User: Which surface does this antibody Fv cover on its target, a bacterial heavy-metal-associated domain protein?

Target: MQTLELKIDGMTCGGCVNSVSRVLKAQAGVDDAQVELGRAVIRFDPAVTDAGKLRAAVEDAGYAVI

Starting Fv: VH: EVQLVQSGAEVKKPGESLKISCKGSGYSFTNINRGWVRQMPGKGLEWMGIIFLYSSRIRYSPSFQGQVTISADKSITTAYLQWSSLKASDTAMYYCARLVLFDPNSYWGQGTLVTVSS VL: DIVMTQTPLSSPVTLGQPASISCRSSQSVVSSNGLISLSWLQQRPGQPPRLLIYDISDRASGVPDRFSGSGAGTDFTLKISRVEAEDVGVYYCMQQNPKTATFGGGTKVEIK

Co-folded model of the target and the binder:
Amino acid sequence: MQTLELKIDGMTCGGCVNSVSRVLKAQAGVDDAQVELGRAVIRFDPAVTDAGKLRAAVEDAGYAVI
Amino acid sequence: EVQLVQSGAEVKKPGESLKISCKGSGYSFTNINRGWVRQMPGKGLEWMGIIFLYSSRIRYSPSFQGQVTISADKSITTAYLQWSSLKASDTAMYYCARLVLFDPNSYWGQGTLVTVSS
Amino acid sequence: DIVMTQTPLSSPVTLGQPASISCRSSQSVVSSNGLISLSWLQQRPGQPPRLLIYDISDRASGVPDRFSGSGAGTDFTLKISRVEAEDVGVYYCMQQNPKTATFGGGTKVEIK
Repeated sequence: MQTLELKIDGMTCGGCVNSVSRVLKAQAGVDDAQVELGRAVIRFDPAVTDAGKLRAAVEDAGYAVI
Repeated sequence: EVQLVQSGAEVKKPGESLKISCKGSGYSFTNINRGWVRQMPGKGLEWMGIIFLYSSRIRYSPSFQGQVTISADKSITTAYLQWSSLKASDTAMYYCARLVLFDPNSYWGQGTLVTVSS
Repeated sequence: DIVMTQTPLSSPVTLGQPASISCRSSQSVVSSNGLISLSWLQQRPGQPPRLLIYDISDRASGVPDRFSGSGAGTDFTLKISRVEAEDVGVYYCMQQNPKTATFGGGTKVEIK
């Protein structure tokens, strides 16, 4: 397992934390995702996924990875 | 207040090129992506594609892949939709929008009417 | 491609009466850890679309509680409990996943 920290722009209040959490936890190979406004810390299996795929998933949901 | 402001209406002839714009006004997270939606006269909404301004990634709807070019100039927070050779069937209202999955907010431009006729 | 089919195409209603709009997806909309968003848009005459409902049943910011959404699987419904003059326009369902969006054909709500 590896850990990735993302700085995330475009998270408004309310449901954005939940939205990013839902998207990240749905990615294959993600064991856990701790999400707060502007930031996510993800534990994942590098044999299944990678940092690039996780960044793209956040971006596709409507946010930016700084 | 955050707004998406589109370029003005266009009247063109078949075969001409065209580039329309969508600028984000004010500082805002609306400058993260820009989706494009077509609405032909009297018809519904059609998804065309999206550009992600931070990564410069572009995703096209299969129906529009190769039919239009989506681009952006991040330095002026502006996305573009471009045709190299317009057809009469391109006559439509074109909207830009910032899209966010599961977000209670909605950010749409005012629309750009494109009329292509002989 | 996923097809979103709306019924009715036109819904003339008397002021103060309810309206109900259906949206059916050609493929099951499975809530896979919340990756698929089913939304409803309102387009008033001469205006761009605006978000009414997201994630099937959650009202967007500033949307009155007379608007409600429901559904699951392939079948979704938007209800307006008491239609007001300002509700005239076209309503679209929209299926959105992280990569793309698909719109229904639209339902025109008008006062008779």

Expert: It covers two target helices, one carrying S19, R22 and V23 and the other the acidic E59 and D60, plus the loops around T12 and Y63. Binder residues are marked HC for heavy chain or LC for light chain, numbered sequentially along each rather than by an antibody scheme. All structures here are modelled, and their binding effects are computed, not measured.

User: What does HC S28R do in CDR-H1?

Expert: The predicted effect is neutral. The serine has no stable contact, while arginine forms a salt bridge with target D9, and HC P104 gains packing on target C13. These additions bring no evident benefit, so the starting design remains the baseline.

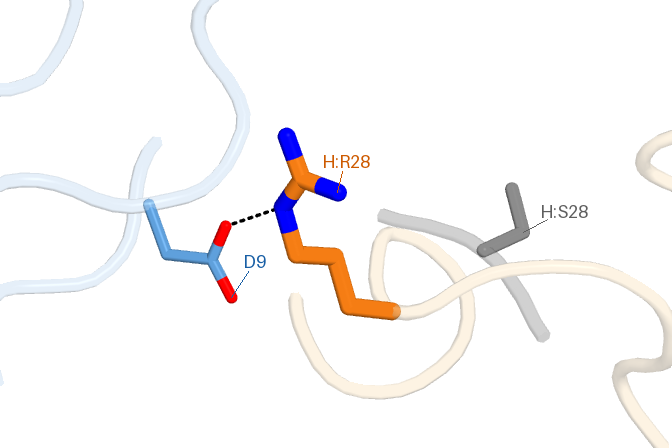
HC S28R beside target D9, with the old side chain gray, the new one orange and the target blue. In every panel, a dashed line is a polar contact in that particular model; the description keeps to bonds found in a majority of the models.

User: What about HC I32Y, F52N and V100A with LC N33D?

Expert: This variant performs about the same in silico and is not kept. The pose shifts, and HC Y32 extends its position's contacts to target D9 and G10. HC N52 trades packing on target E59 and D60 for hydrogen bonds to the target backbone, while HC A100 and LC D33 make only faint contact. HC S55 and R98 lose hydrogen bonds, so gains and losses may cancel.

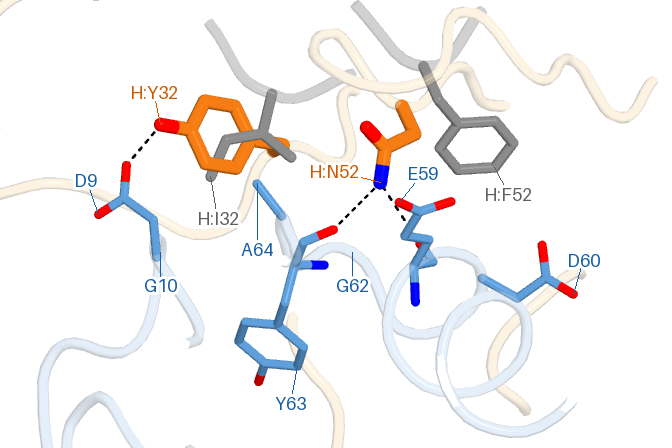
HC I32Y and F52N with target D9, G10, E59, D60 and Y63.

User: And LC G34Y, in CDR-L1?

Expert: Predicted binding hardly changes, so glycine stays. It grazes target R22, and the much larger tyrosine merely grazes target A26, apparently finding little surface to cover.

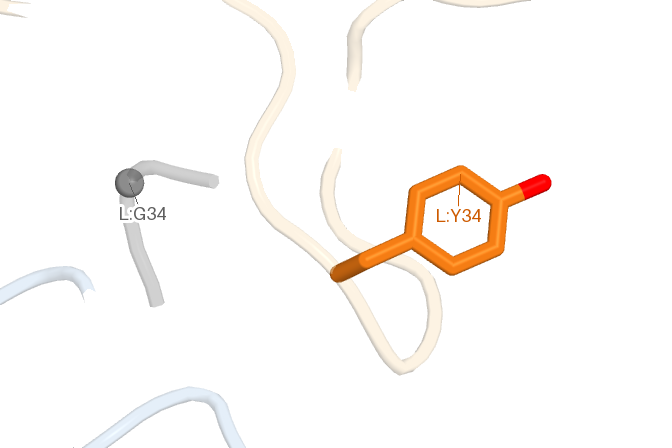
LC G34Y, with the old binder laid onto the new pose.

User: How do HC S55N and F102D fare with LC G34W and P98H?

Expert: The variant underperforms badly in silico and is dropped. It has no reliable pose, so its contacts are unknown. The mutations replace a hydrogen-bond partner of target E59 and side chains resting against target S19, R22 and D60, but none can be blamed individually.

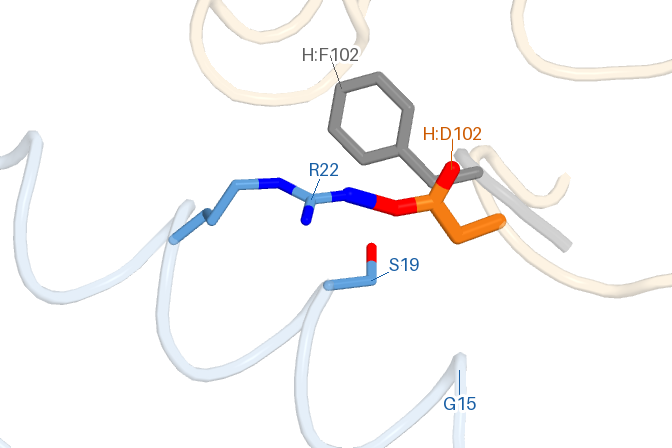
HC F102D with target G15, S19 and R22.

User: What happens with LC P98L, in CDR-L3?

Expert: It is predicted to bind better and becomes the baseline. Proline lies against target D60 alone, whereas leucine also reaches V23 and A61. The longer nonpolar side chain probably helps by spanning the two helices.

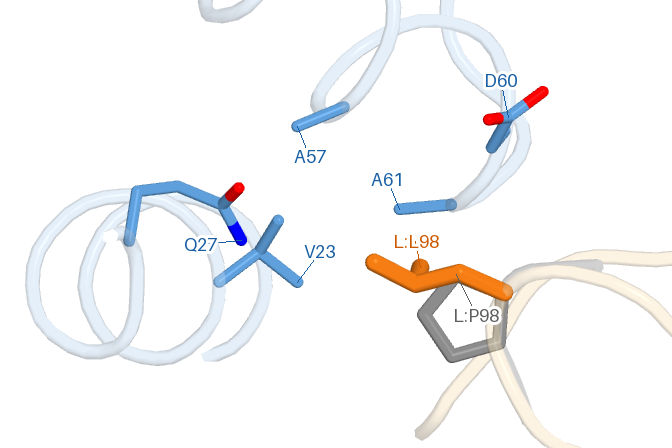
LC P98L with target V23, Q27, A57, D60 and A61.

User: And HC R59H, in CDR-H2?

Expert: It matches the baseline in silico, and arginine stays. Histidine gives up the salt bridge to target D60, but LC K99 forms one instead, which may compensate.

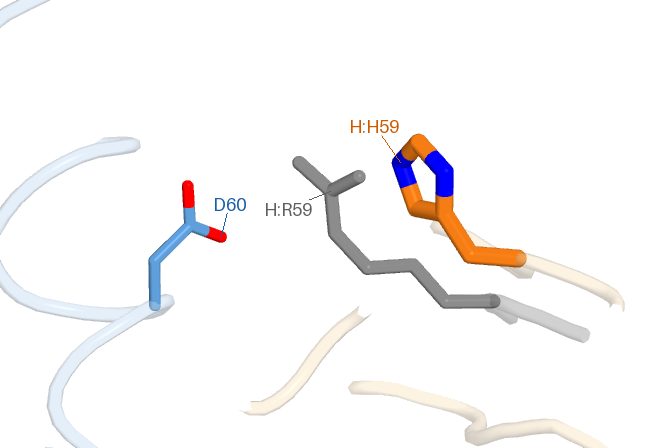
HC R59H with target D60.

User: What does HC F102Q do in CDR-H3?

Expert: There is little predicted effect, so phenylalanine remains. Its ring lies against target S19 and R22, while glutamine keeps only S19, and LC D55 loses its salt bridge to R22. New contacts elsewhere, with target D9, G10 and A56, may offset this.

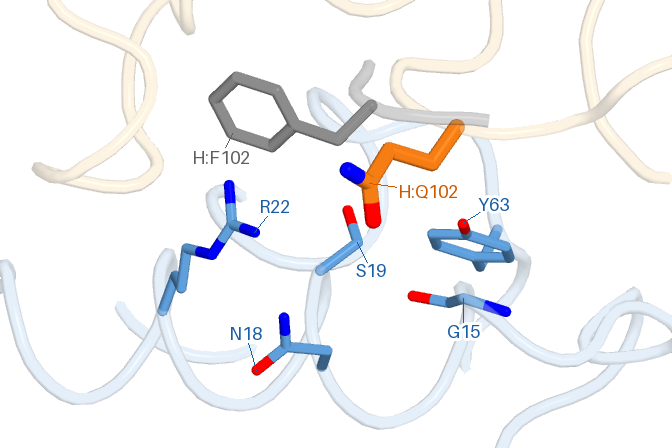
HC F102Q with target G15, N18, S19, R22 and Y63.

User: How about HC I32L, in CDR-H1?

Expert: The predicted effect is positive, and the mutation is carried forward. Isoleucine packs against target Y63 and A64, while leucine only brushes D9, G10 and A64, so its own contacts do not explain the gain. Its different branching may let other residues settle: HC Y54 meets target V65, HC R98 hydrogen-bonds to the target G10 backbone, and LC L35 reaches target R22.

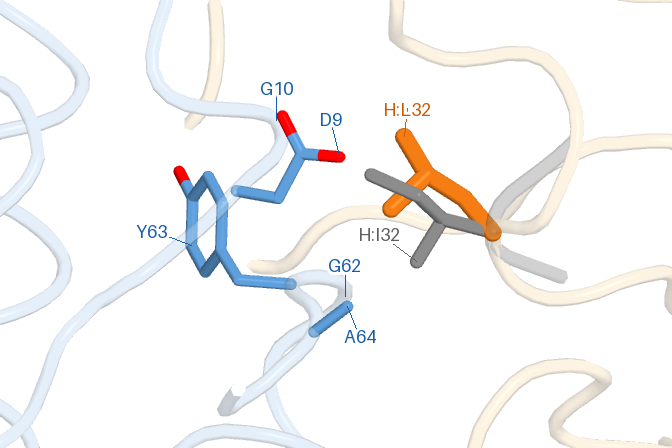
HC I32L with target D9, G10, G62, Y63 and A64.

User: What about HC N31Y, F52Y and V100A with the reversion LC L98P?

Expert: This variant outperforms the baseline in silico and replaces it. HC Y52 keeps the ring against target E59 and D60 and adds a hydrogen bond to D60, a natural role for its hydroxyl. HC Y31 skims target D9 and A64, where asparagine has no stable contact, and HC N105 gains a hydrogen bond to target T12. Meanwhile, HC A100 loosens the packing on target G62 and Y63, and LC P98 gives up target A61. The credit belongs to the combination.

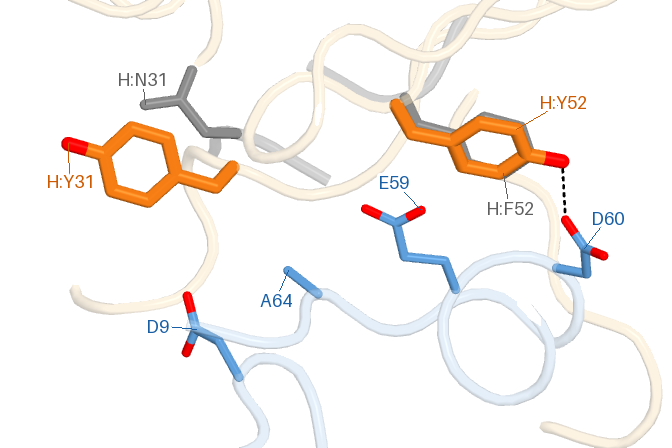
HC F52Y and N31Y with target D9, E59, D60 and A64.

User: How does HC S28R behave on this baseline?

Expert: It is again neutral in silico and is left out. Serine lightly touches target D9 and G10, and arginine just brushes D9, this time without a salt bridge.

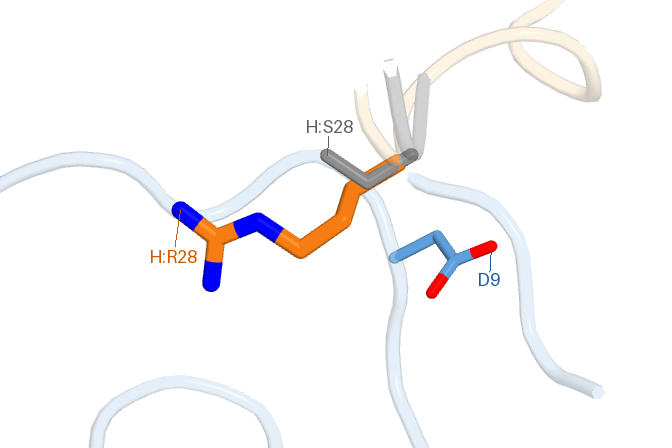
HC S28R with target D9.

User: And LC N33K, in CDR-L1?

Expert: It is predicted to bind about as well, so asparagine stays. Lysine loses a glancing contact with target A26, suggesting that this edge position contributes little.

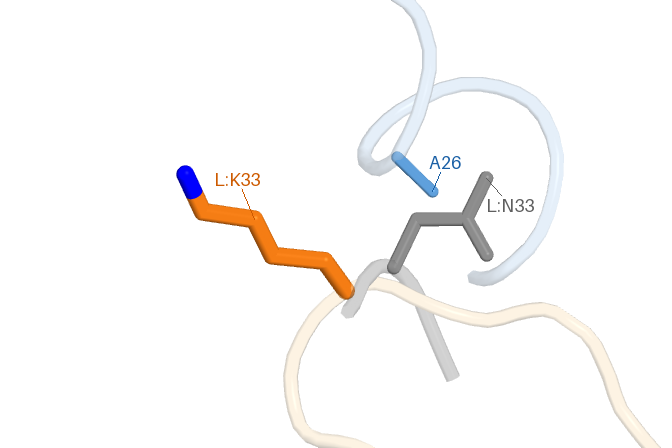
LC N33K with target A26.

User: What comes of HC Y31Q, L32Y and L99G with LC N33D?

Expert: The predicted effect is strongly negative, and the baseline holds. No dependable pose emerges. In the baseline, HC L32 sits against target G10 and Y63, and HC L99 grazes target G62. HC Y32 and LC D33 both appear in an earlier neutral variant, which casts some suspicion on losing the HC Y31 ring or loosening CDR-H3 with glycine, though neither is isolated here.

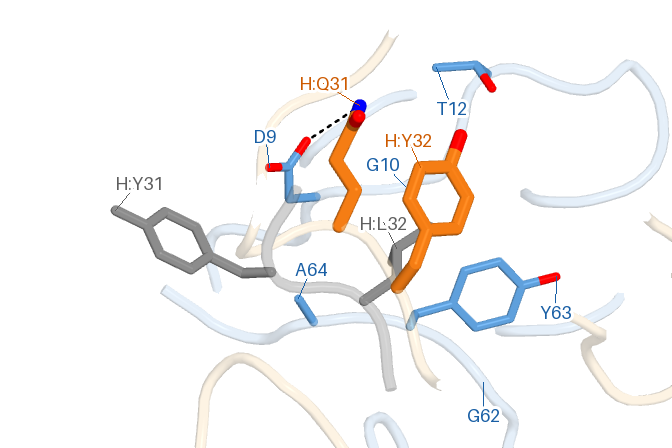
HC L32Y and Y31Q with target D9, G10, T12, Y63 and A64.

User: What does HC Y31A do alone?

Expert: It is predicted to bind worse, so tyrosine stays. Alanine loses the light contacts with target D9 and A64. The hydrogen bonds from HC Y52 to target D60 and HC N105 to target T12 also disappear, although other contacts form. The ring may therefore help position the binder despite touching little.

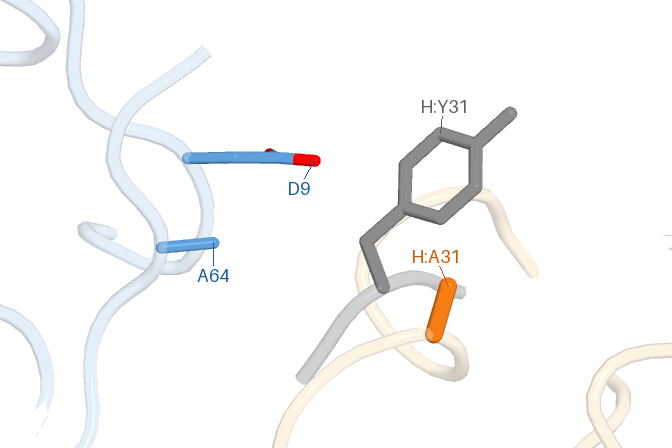
HC Y31A with target D9 and A64.

User: And HC Y54M, in CDR-H2?

Expert: This mutation outperforms in silico and joins the baseline. Tyrosine packs against target V65 and I66, while methionine lies lightly across those two, E59 and A64. HC S55 gains a backbone hydrogen bond to target E59, so the slimmer, flexible side chain may let the loop sit more favorably.

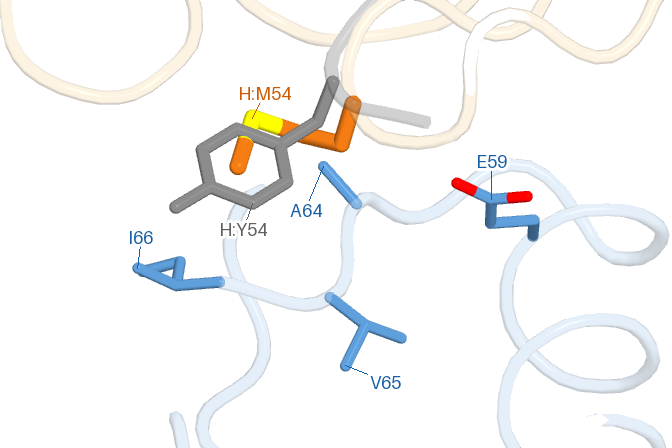
HC Y54M with target E59, A64, V65 and I66.

User: How about HC N33Q, Y52N, M54Y and N105D together?

Expert: The variant is predicted to bind far worse and is discarded. It undoes the methionine substitution and alters the hydrogen-bond partners of target D60 and T12, along with a residue close to target E59 and G62. Without a trustworthy pose, the cause remains unresolved.

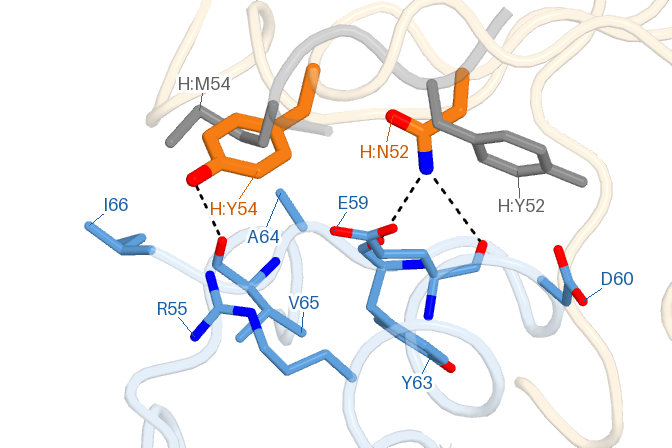
HC Y52N and M54Y with target E59, D60, A64, V65 and I66.

User: What does HC F102E do?

Expert: It underperforms by a wide margin in silico, so phenylalanine is retained. The ring rests on target R22 and V23 in this baseline. Glutamate instead touches target S19, forms a salt bridge with R22 and makes a backbone hydrogen bond to Y63. LC D55 loses its own bridge to target R22, and LC L35 leaves target A26. Glutamine also costs that bridge yet is tolerated on an earlier baseline, so the likelier problem is placing a negative charge in a partly nonpolar site.

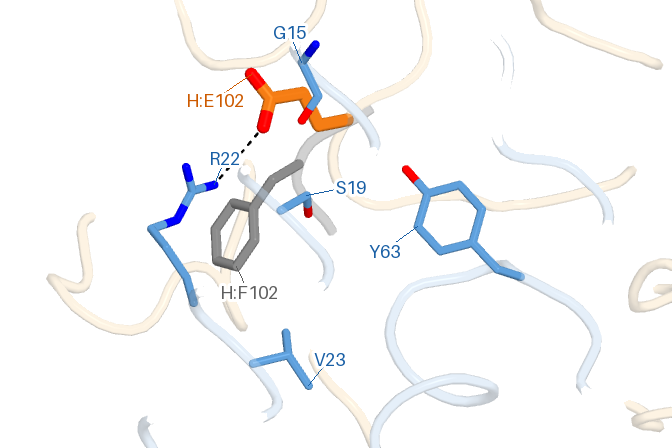
HC F102E with target G15, S19, R22, V23 and Y63.

User: And HC S55V, in CDR-H2?

Expert: The predicted effect is sharply negative, and serine stays. It hydrogen-bonds to target E59 through both side chain and backbone, whereas valine only packs there. HC R57 also loses its salt bridge to target E59 and its contacts with A56. A branched, nonpolar group seems to disrupt the polar network around this carboxylate.

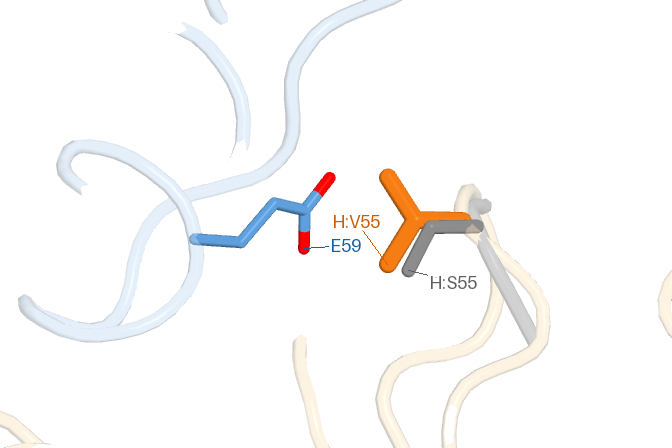
HC S55V with target E59.

User: Which design comes out best overall?

Expert: The one carrying HC N31Y, I32L, F52Y, Y54M and V100A, with the original LC. It is predicted to bind far better than the start, and its interface is modelled with confidence.

Final Fv: VH: EVQLVQSGAEVKKPGESLKISCKGSGYSFTYLNRGWVRQMPGKGLEWMGIIYLMSSRIRYSPSFQGQVTISADKSITTAYLQWSSLKASDTAMYYCARLALFDPNSYWGQGTLVTVSS VL: DIVMTQTPLSSPVTLGQPASISCRSSQSVVSSNGLISLSWLQQRPGQPPRLLIYDISDRASGVPDRFSGSGAGTDFTLKISRVEAEDVGVYYCMQQNPKTATFGGGTKVEIK

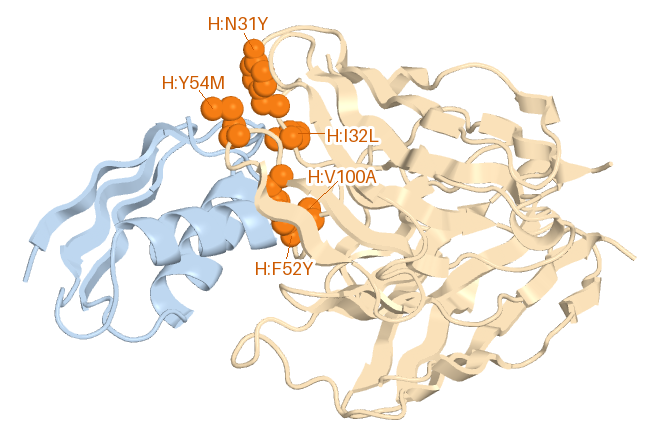
The final complex, with the target pale blue, the binder pale orange and the side chains that differ from the start as orange spheres.

User: What does this target want from a binder?

Expert: The predictions favor hydrogen-bond donors and positive charge around target E59 and D60: a small hydroxyl at HC S55, an aromatic hydroxyl at HC Y52, and HC R57 and R59, although the latter tolerates histidine. On the other helix, they favor an uncharged side chain at HC 102, with phenylalanine covering target R22 and V23, alongside nonpolar LC L35 and the LC D55 salt bridge. CDR-H3 holds the middle, where HC R98 and L101 bond to the target backbone and HC D103 and N105 bond to target Y63 and T12.

Near the target loops, the preferences are tyrosine over alanine at HC 31, leucine over isoleucine at HC 32 and methionine over tyrosine at HC 54. The predictions argue against an acid at HC 102 or valine at HC 55, and show no gain from extra positive charge at the peripheral HC 28 and LC 33.